The target is a molybdopterin-guanine dinucleotide biosynthesis protein B (MobB) domain-containing protein from Bacillales, and the sequence may cover just one domain of it.

Target sequence: MAVVKPFVFQVVGYQNRGKTTFIKKVIEKLRKVKVEVAVLKHHGHGGKPDIANLKDSHNHFQAGAVASLVEGDGTMELLGNLNAGASITELIQLLGLFHPDVILIEGYKQEDFPKVILIKEESDLILLETLLNVKAAIAWPECLERTMNHATVPVFPLDADLFFEWFLERILEWHNARSIVLRKMDEGDQ

The site spans a proline-containing loop and the helices beside it, mixing nonpolar side chains with many acidic ones. A 92-residue minibinder meets it with two helices.

Starting binder: MSEREKVMEFIKNSLRNVFRSQLKELIRRIREGEDGEMALNSAVNVLRISIKAAAKEFKLSKEEVEELEKLFEEMKKEFEEAKEIVEEEVRS

The predicted pose of the binder on its target:
Amino acid sequence: MAVVKPFVFQVVGYQNRGKTTFIKKVIEKLRKVKVEVAVLKHHGHGGKPDIANLKDSHNHFQAGAVASLVEGDGTMELLGNLNAGASITELIQLLGLFHPDVILIEGYKQEDFPKVILIKEESDLILLETLLNVKAAIAWPECLERTMNHATVPVFPLDADLFFEWFLERILEWHNARSIVLRKMDEGDQ
Amino acid sequence: MSEREKVMEFIKNSLRNVFRSQLKELIRRIREGEDGEMALNSAVNVLRISIKAAAKEFKLSKEEVEELEKLFEEMKKEFEEAKEIVEEEVRS
Repeated sequence: MAVVKPFVFQVVGYQNRGKTTFIKKVIEKLRKVKVEVAVLKHHGHGGKPDIANLKDSHNHFQAGAVASLVEGDGTMELLGNLNAGASITELIQLLGLFHPDVILIEGYKQEDFPKVILIKEESDLILLETLLNVKAAIAWPECLERTMNHATVPVFPLDADLFFEWFLERILEWHNARSIVLRKMDEGDQ
Repeated sequence: MSEREKVMEFIKNSLRNVFRSQLKELIRRIREGEDGEMALNSAVNVLRISIKAAAKEFKLSKEEVEELEKLFEEMKKEFEEAKEIVEEEVRS
């Protein structure tokens, strides 16, 4: 069975630039139009992810199991030790098991996936020049004009509506292009 | 130059920057084998959305929006011309 590859897109910016809230709003909008989304987040703001004490069912992981998977009522929780070594590609493949249409990546600024940068302060503008594959910027109101003056990519206000209109087109284009290729392969069999 | 004229010139310069970037992206996508009409529509829509964003954020009048739409039509024509040139290049 052929697996449709998800559209992978990064949302990046310095700490406290609103990435998590912005991603939540985008997910809500994607859900309304039946686009399935998975999220990968780099936890770079201190320590291990804060989920170890949520349920007794993860006691096996806390006792030293290299991985623990618990499922019930259509939901699962997976904890695992990736040592120092899981690549972002491996993490994306793992999320691919859920067959998402889109994987939103929060962080991993230095990766080369298409991305949007959240800009809150003038000092953030250097990211437009130093990061790879930047497709757009989201600017806080206080920095919008400065960002527009600096950027060569589209600049959107923080409220997500206009960004989402643009973003949805990127998703549909990516999947339509793959659908066209797959359809042509099927027609060749007939 | 009035304050509104300065705002309009600022917005136009921002749109020109976006246009240049989208033109490079359009050319790249076609050279890489993507469908030219899809790439064209994508570039055009980015400009259309950028105008909507500017109109909202700067509370532009109907006349000011119409001024930006004239610039948009010129840019759209340039995208179409670039698309034709690059498609001919790829065929040869």

All structures and binding outcomes here come from prediction rather than experiment. Each variant makes a single mutation in the template, which is the best binder so far.

Changing alanine 53 to valine, in the binder's second helix, is predicted to strengthen binding greatly. Alanine only grazes target Pro157 and Leu162, whereas valine rests against both and reaches Phe156. Its extra methyl groups probably fill a nonpolar space that alanine leaves open. This variant becomes the template.

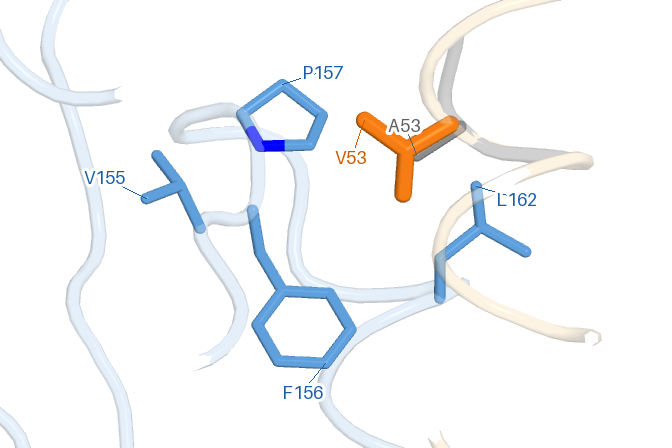
Alanine 53 to valine, with the old side chain in gray, the new one in orange and target Val155, Phe156, Pro157 and Leu162 in blue. Throughout, dashed lines are the polar contacts of just the one model drawn; the text counts only contacts that most of the models share.

Phenylalanine 58 to tyrosine, farther along that helix, is expected to reduce affinity. Phenylalanine lies against target Glu145 and Met148, but tyrosine keeps only Met148. Elsewhere, binder Met38 gains contact with target Ala177, and binder Ser42 loses its hydrogen bond to target Glu173. The added hydroxyl may displace the ring, and Phe58 stays.

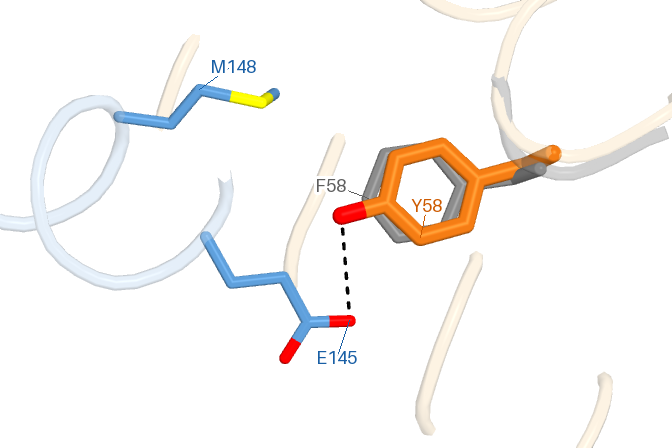
Phenylalanine 58 to tyrosine, beside target Glu145 and Met148.

Next door, glutamate 57 to tryptophan is expected to enhance affinity. Glutamate touches target Leu144 and Pro157. Tryptophan keeps Leu144, trades Pro157 for Pro141 and donates a hydrogen bond to Glu145. An indole plausibly suits this partly nonpolar, partly acidic patch better than a carboxylate does. Binder Met38 again reaches target Ala177, and the Ser42 hydrogen bond again lapses. Trp57 joins the template.

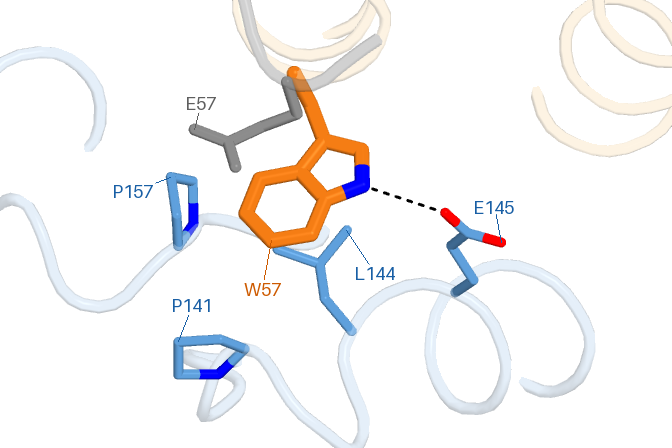
Glutamate 57 to tryptophan, with target Pro141, Leu144, Glu145 and Pro157.

In the first helix, asparagine 17 to histidine is predicted to weaken binding. Asparagine brushes target Asn149, Ala151 and Thr152, and histidine brushes only the latter two. The larger ring adds no firm contact, though such faint interactions do not clearly explain the loss. The template keeps Asn17.

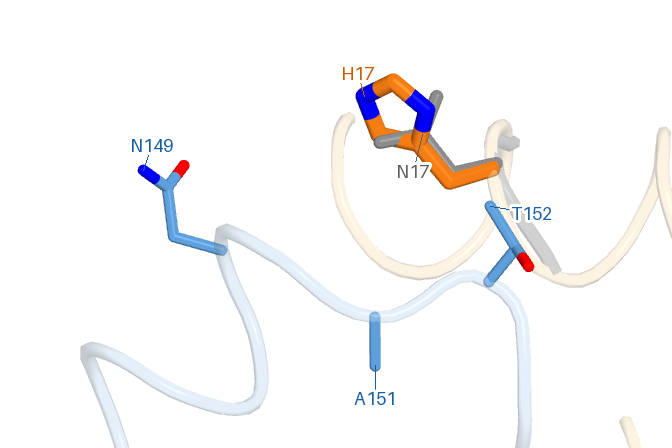
Asparagine 17 to histidine, near target Asn149, Ala151 and Thr152.

The variant with glutamate 25 to lysine, also in the first helix, is predicted to bind much worse. A salt bridge to target Lys135 gives way to two positive charges close together, and binder Met38 loses target Ala177. Repulsion is a likely cause, and the mutation is dropped.

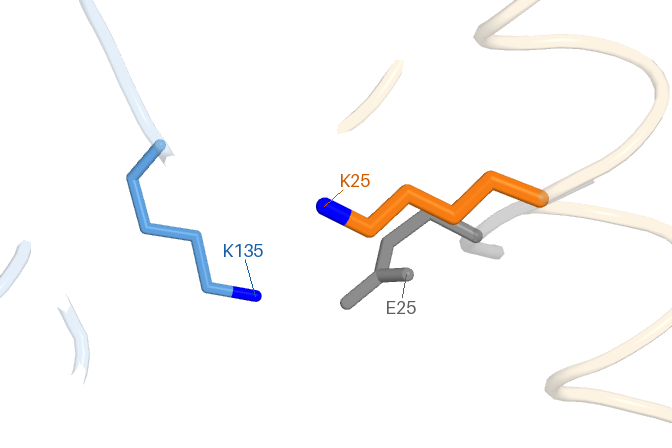
Glutamate 25 to lysine, facing target Lys135.

Valine 46 to leucine, midway along the second helix, is expected to reduce affinity sharply. Valine sits against target Pro154, while leucine touches Trp166 as well. Added contact need not mean a better fit: the longer side chain may crowd this part of the interface. The template is unchanged.

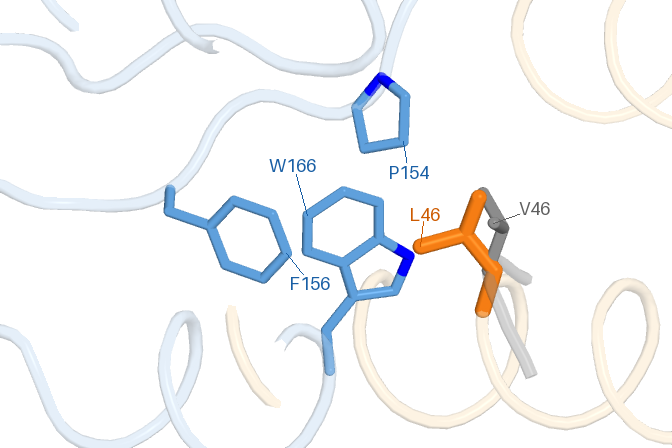
Valine 46 to leucine, with target Pro154, Phe156 and Trp166.

Mutating phenylalanine 10 to valine in the first helix is predicted to weaken binding greatly. The ring spans target Glu145, Met148 and Asn149, but valine reaches only Glu145. Binder Trp57 loses its hydrogen bond, and binder Met38 leaves target Asn176 and Ala177. New contacts from binder Ser14 and Asn17, to target Met148 and Thr152 respectively, apparently cannot replace the ring. Phe10 stays.

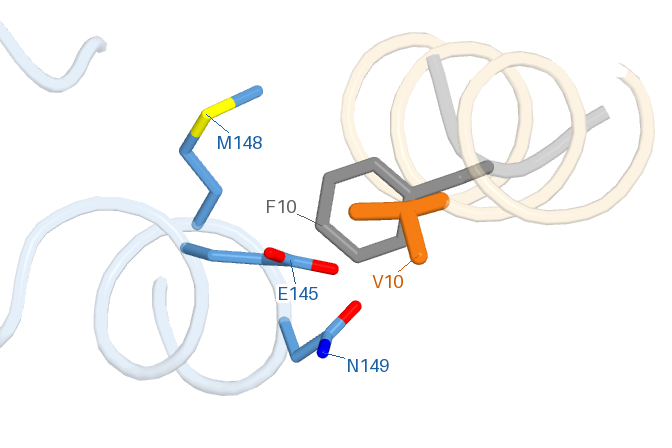
Phenylalanine 10 to valine, beside target Glu145, Met148 and Asn149.

With asparagine 17 to serine, the variant is predicted to bind worse. Serine settles against target Thr152, replacing asparagine's light touches along the loop, and binder Ser42 recovers its hydrogen bond to target Glu173. These contacts do not account for the decline, and the mutation is set aside.

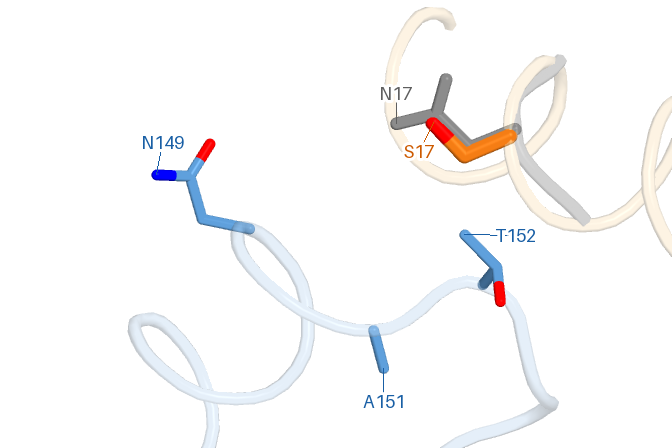
Asparagine 17 to serine, near target Asn149, Ala151 and Thr152.

Valine 46 to threonine is predicted to strengthen binding. Threonine preserves the contact with target Pro154 and also lies against Trp166, forming a hydrogen bond to it. Binder Asn17 and Val18 gain contacts with target Thr152 and Pro154 respectively, and the Ser42 hydrogen bond returns. Since leucine also reaches Trp166, the benefit probably comes from adding a hydroxyl while staying close to valine's size. Thr46 is carried forward with Val53 and Trp57.

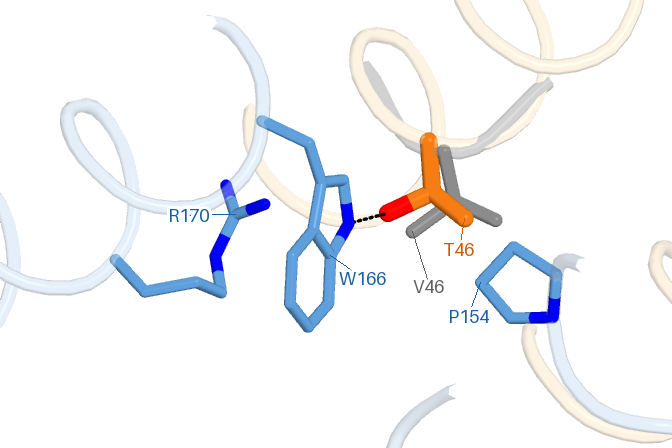
Valine 46 to threonine, with target Pro154, Trp166 and Arg170.

Phenylalanine 58 to leucine is expected to reduce affinity greatly. Leucine gives up target Glu145 and Met148 and finds no stable partner. Binder Trp57 loses its hydrogen bond, although binder Ser14 gains one to the backbone of target Met148. Nonpolar character alone seems insufficient without the ring's reach and flat face, so Phe58 remains.

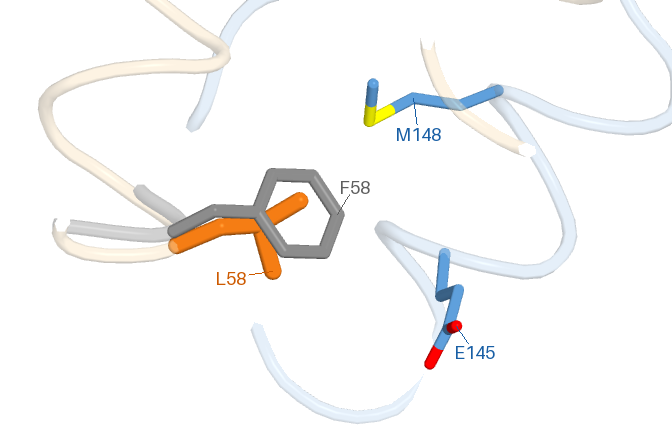
Phenylalanine 58 to leucine, beside target Glu145 and Met148.

The variant carrying phenylalanine 10 to isoleucine is predicted to bind worse. Like valine, isoleucine keeps target Glu145 but loses Met148 and Asn149, and the Trp57 hydrogen bond disappears. Among other shifts, binder Ser14 meets target Met148, and binder Asn45 moves its hydrogen bond from target Arg170 to Glu169. Both branched replacements appear too short to cover this patch. The template keeps Phe10.

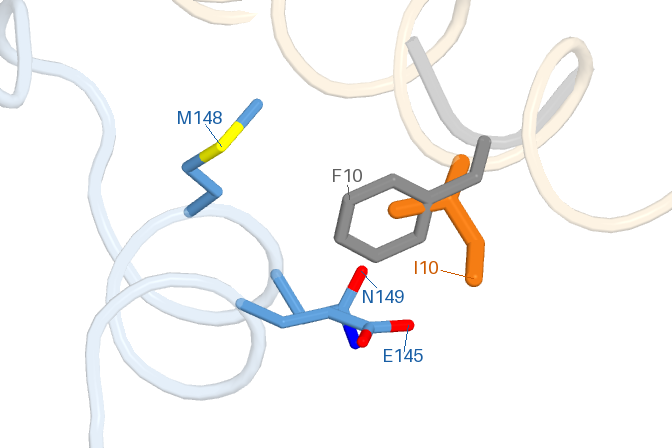
Phenylalanine 10 to isoleucine, beside target Glu145, Met148 and Asn149.

Serine 21 to threonine, in the first helix, is predicted to leave binding about the same. Serine rests against target Thr152, while threonine forms a hydrogen bond to that residue's backbone. The exchange looks roughly even, and Ser21 stays.

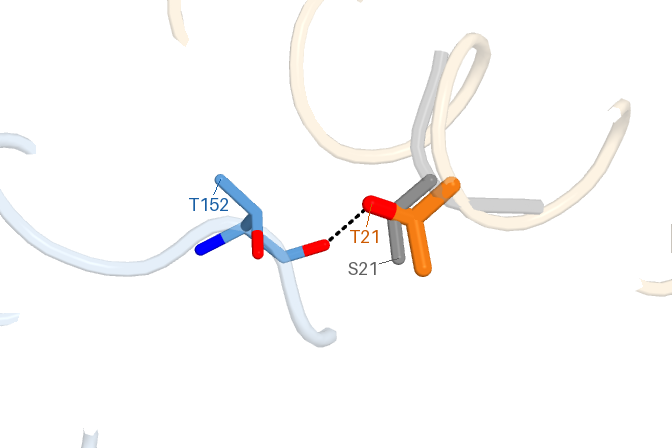
Serine 21 to threonine, next to target Thr152.

Changing phenylalanine 58 to isoleucine is predicted to weaken binding severely. The contacts with target Glu145 and Met148 vanish with nothing lasting in their place. Binder Asn45 loses target Glu169 and Arg170, and the Trp57 hydrogen bond breaks, as it does with leucine. The phenyl ring may therefore help position its neighbor as well as cover the target. The mutation is not kept.

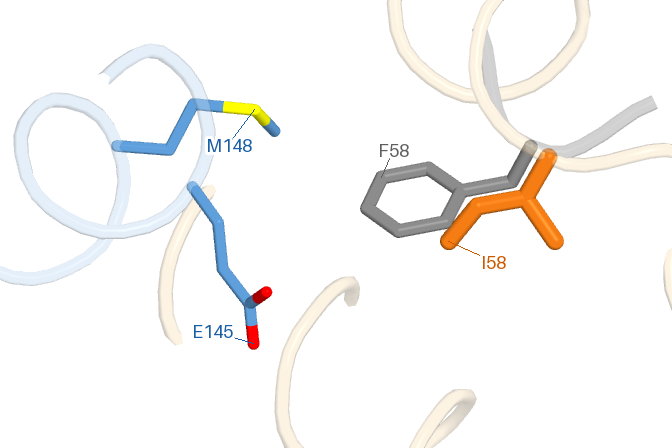
Phenylalanine 58 to isoleucine, beside target Glu145 and Met148.

Serine 21 to glutamine is expected to have little effect on affinity. Glutamine leans on target Thr152 as serine does, and its extra length finds no new partner. The position seems tolerant of different neutral polar side chains. The template is unchanged.

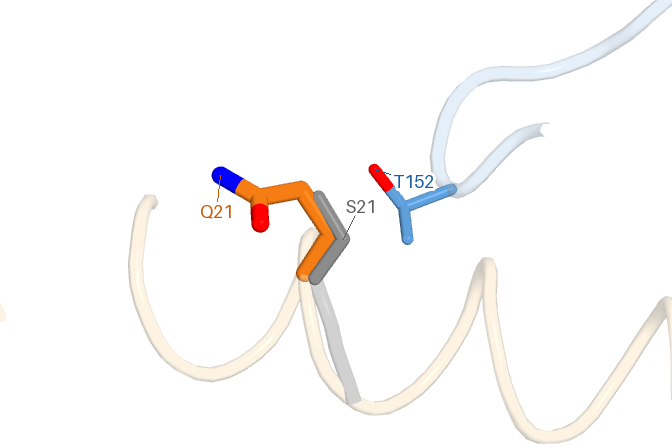
Serine 21 to glutamine, next to target Thr152.

With valine 53 to leucine, the variant is predicted to bind far worse. Leucine touches the same target residues, Phe156, Pro157 and Leu162, but nearby interactions suffer. Binder Thr46 no longer nestles against target Trp166, binder Lys52 leaves target Leu162, and the Trp57 hydrogen bond is lost. The extra bulk may wedge the helix away from the surface. Val53 stays.

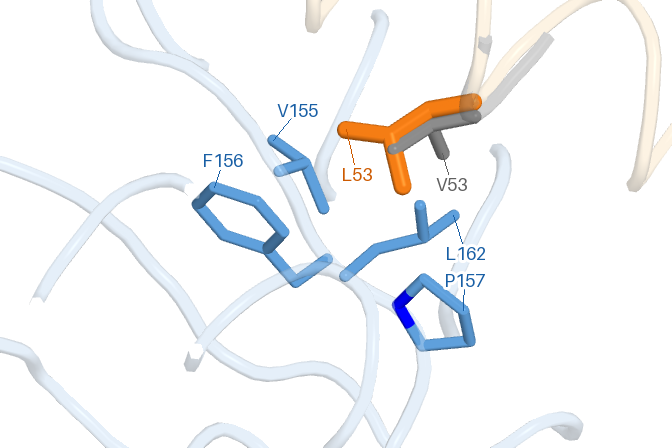
Valine 53 to leucine, with target Val155, Phe156, Pro157 and Leu162.

In the second helix, asparagine 45 to tyrosine is predicted to leave binding essentially unchanged. Both side chains lie against target Glu169, but tyrosine lacks the hydrogen bond to Arg170. Binder Ile49 gains contact with target Leu162, which may offset that loss. The template retains Asn45.

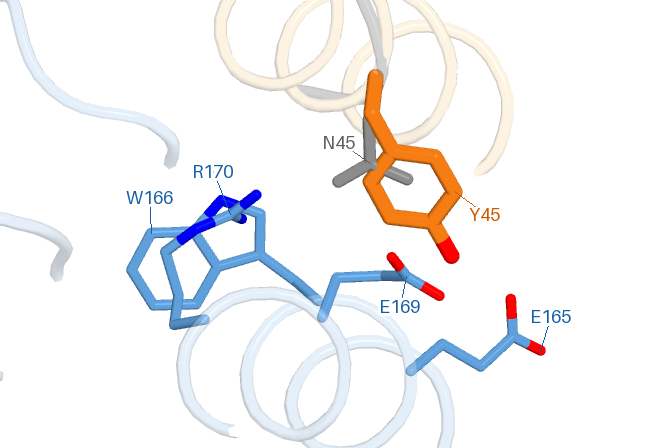
Asparagine 45 to tyrosine, with target Glu165, Trp166, Glu169 and Arg170.

Glutamate 25 to serine is expected to keep affinity about level. Serine gives up the salt bridge to target Lys135 and makes no lasting contact. The bridge thus appears dispensable, which suggests that lysine's penalty at this position comes mainly from its positive charge. Glu25 remains.

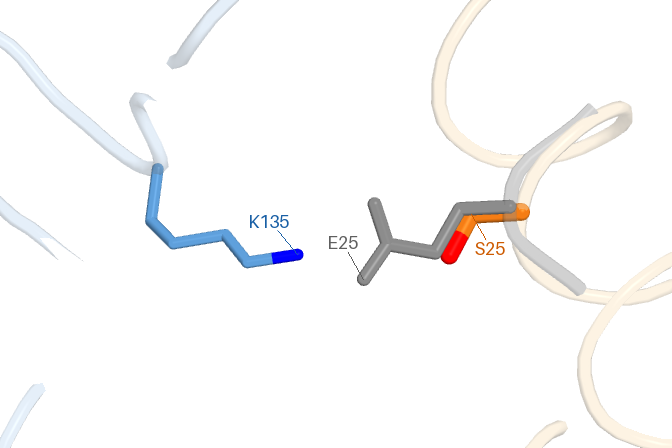
Glutamate 25 to serine, near target Lys135.

The best design overall combines alanine 53 to valine, glutamate 57 to tryptophan and valine 46 to threonine. It is predicted to bind far better than the starting binder, and its interface is modelled with confidence.

Final binder: MSEREKVMEFIKNSLRNVFRSQLKELIRRIREGEDGEMALNSAVNTLRISIKVAAKWFKLSKEEVEELEKLFEEMKKEFEEAKEIVEEEVRS

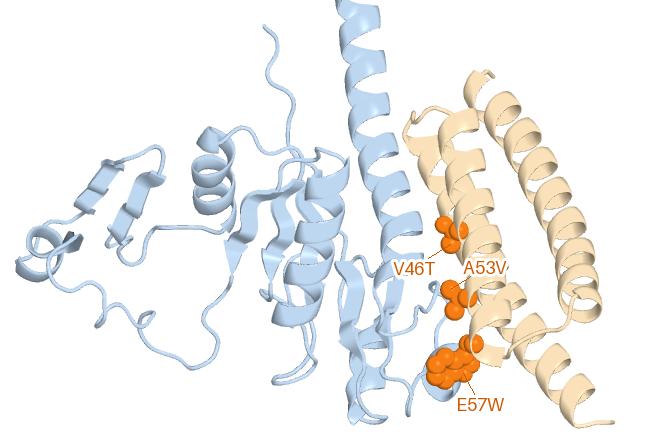
The final complex, with the target in pale blue, the binder in pale orange and binder Thr46, Val53 and Trp57 as orange spheres.

The predictions favor closely sized side chains where the binder's second helix crosses target Pro154, Phe156, Pro157, Leu162 and Trp166. Binder position 53 does best with valine, alanine seeming too small and leucine too large. Position 46 prefers threonine, which is compact and can hydrogen bond to target Trp166. Around target Leu144, Glu145 and Met148, the preference is for aromatic rings: phenylalanine at binder positions 10 and 58, and tryptophan at 57.

Asparagine is favored over histidine or serine at binder position 17, for unclear reasons, while 21 and 45 tolerate the replacements tried and 25 accepts glutamate or serine. The predictions argue against leucine at 46 or 53, aliphatic substitutes at 10 or 58, a ring hydroxyl at 58, and a positive charge at 25 facing target Lys135.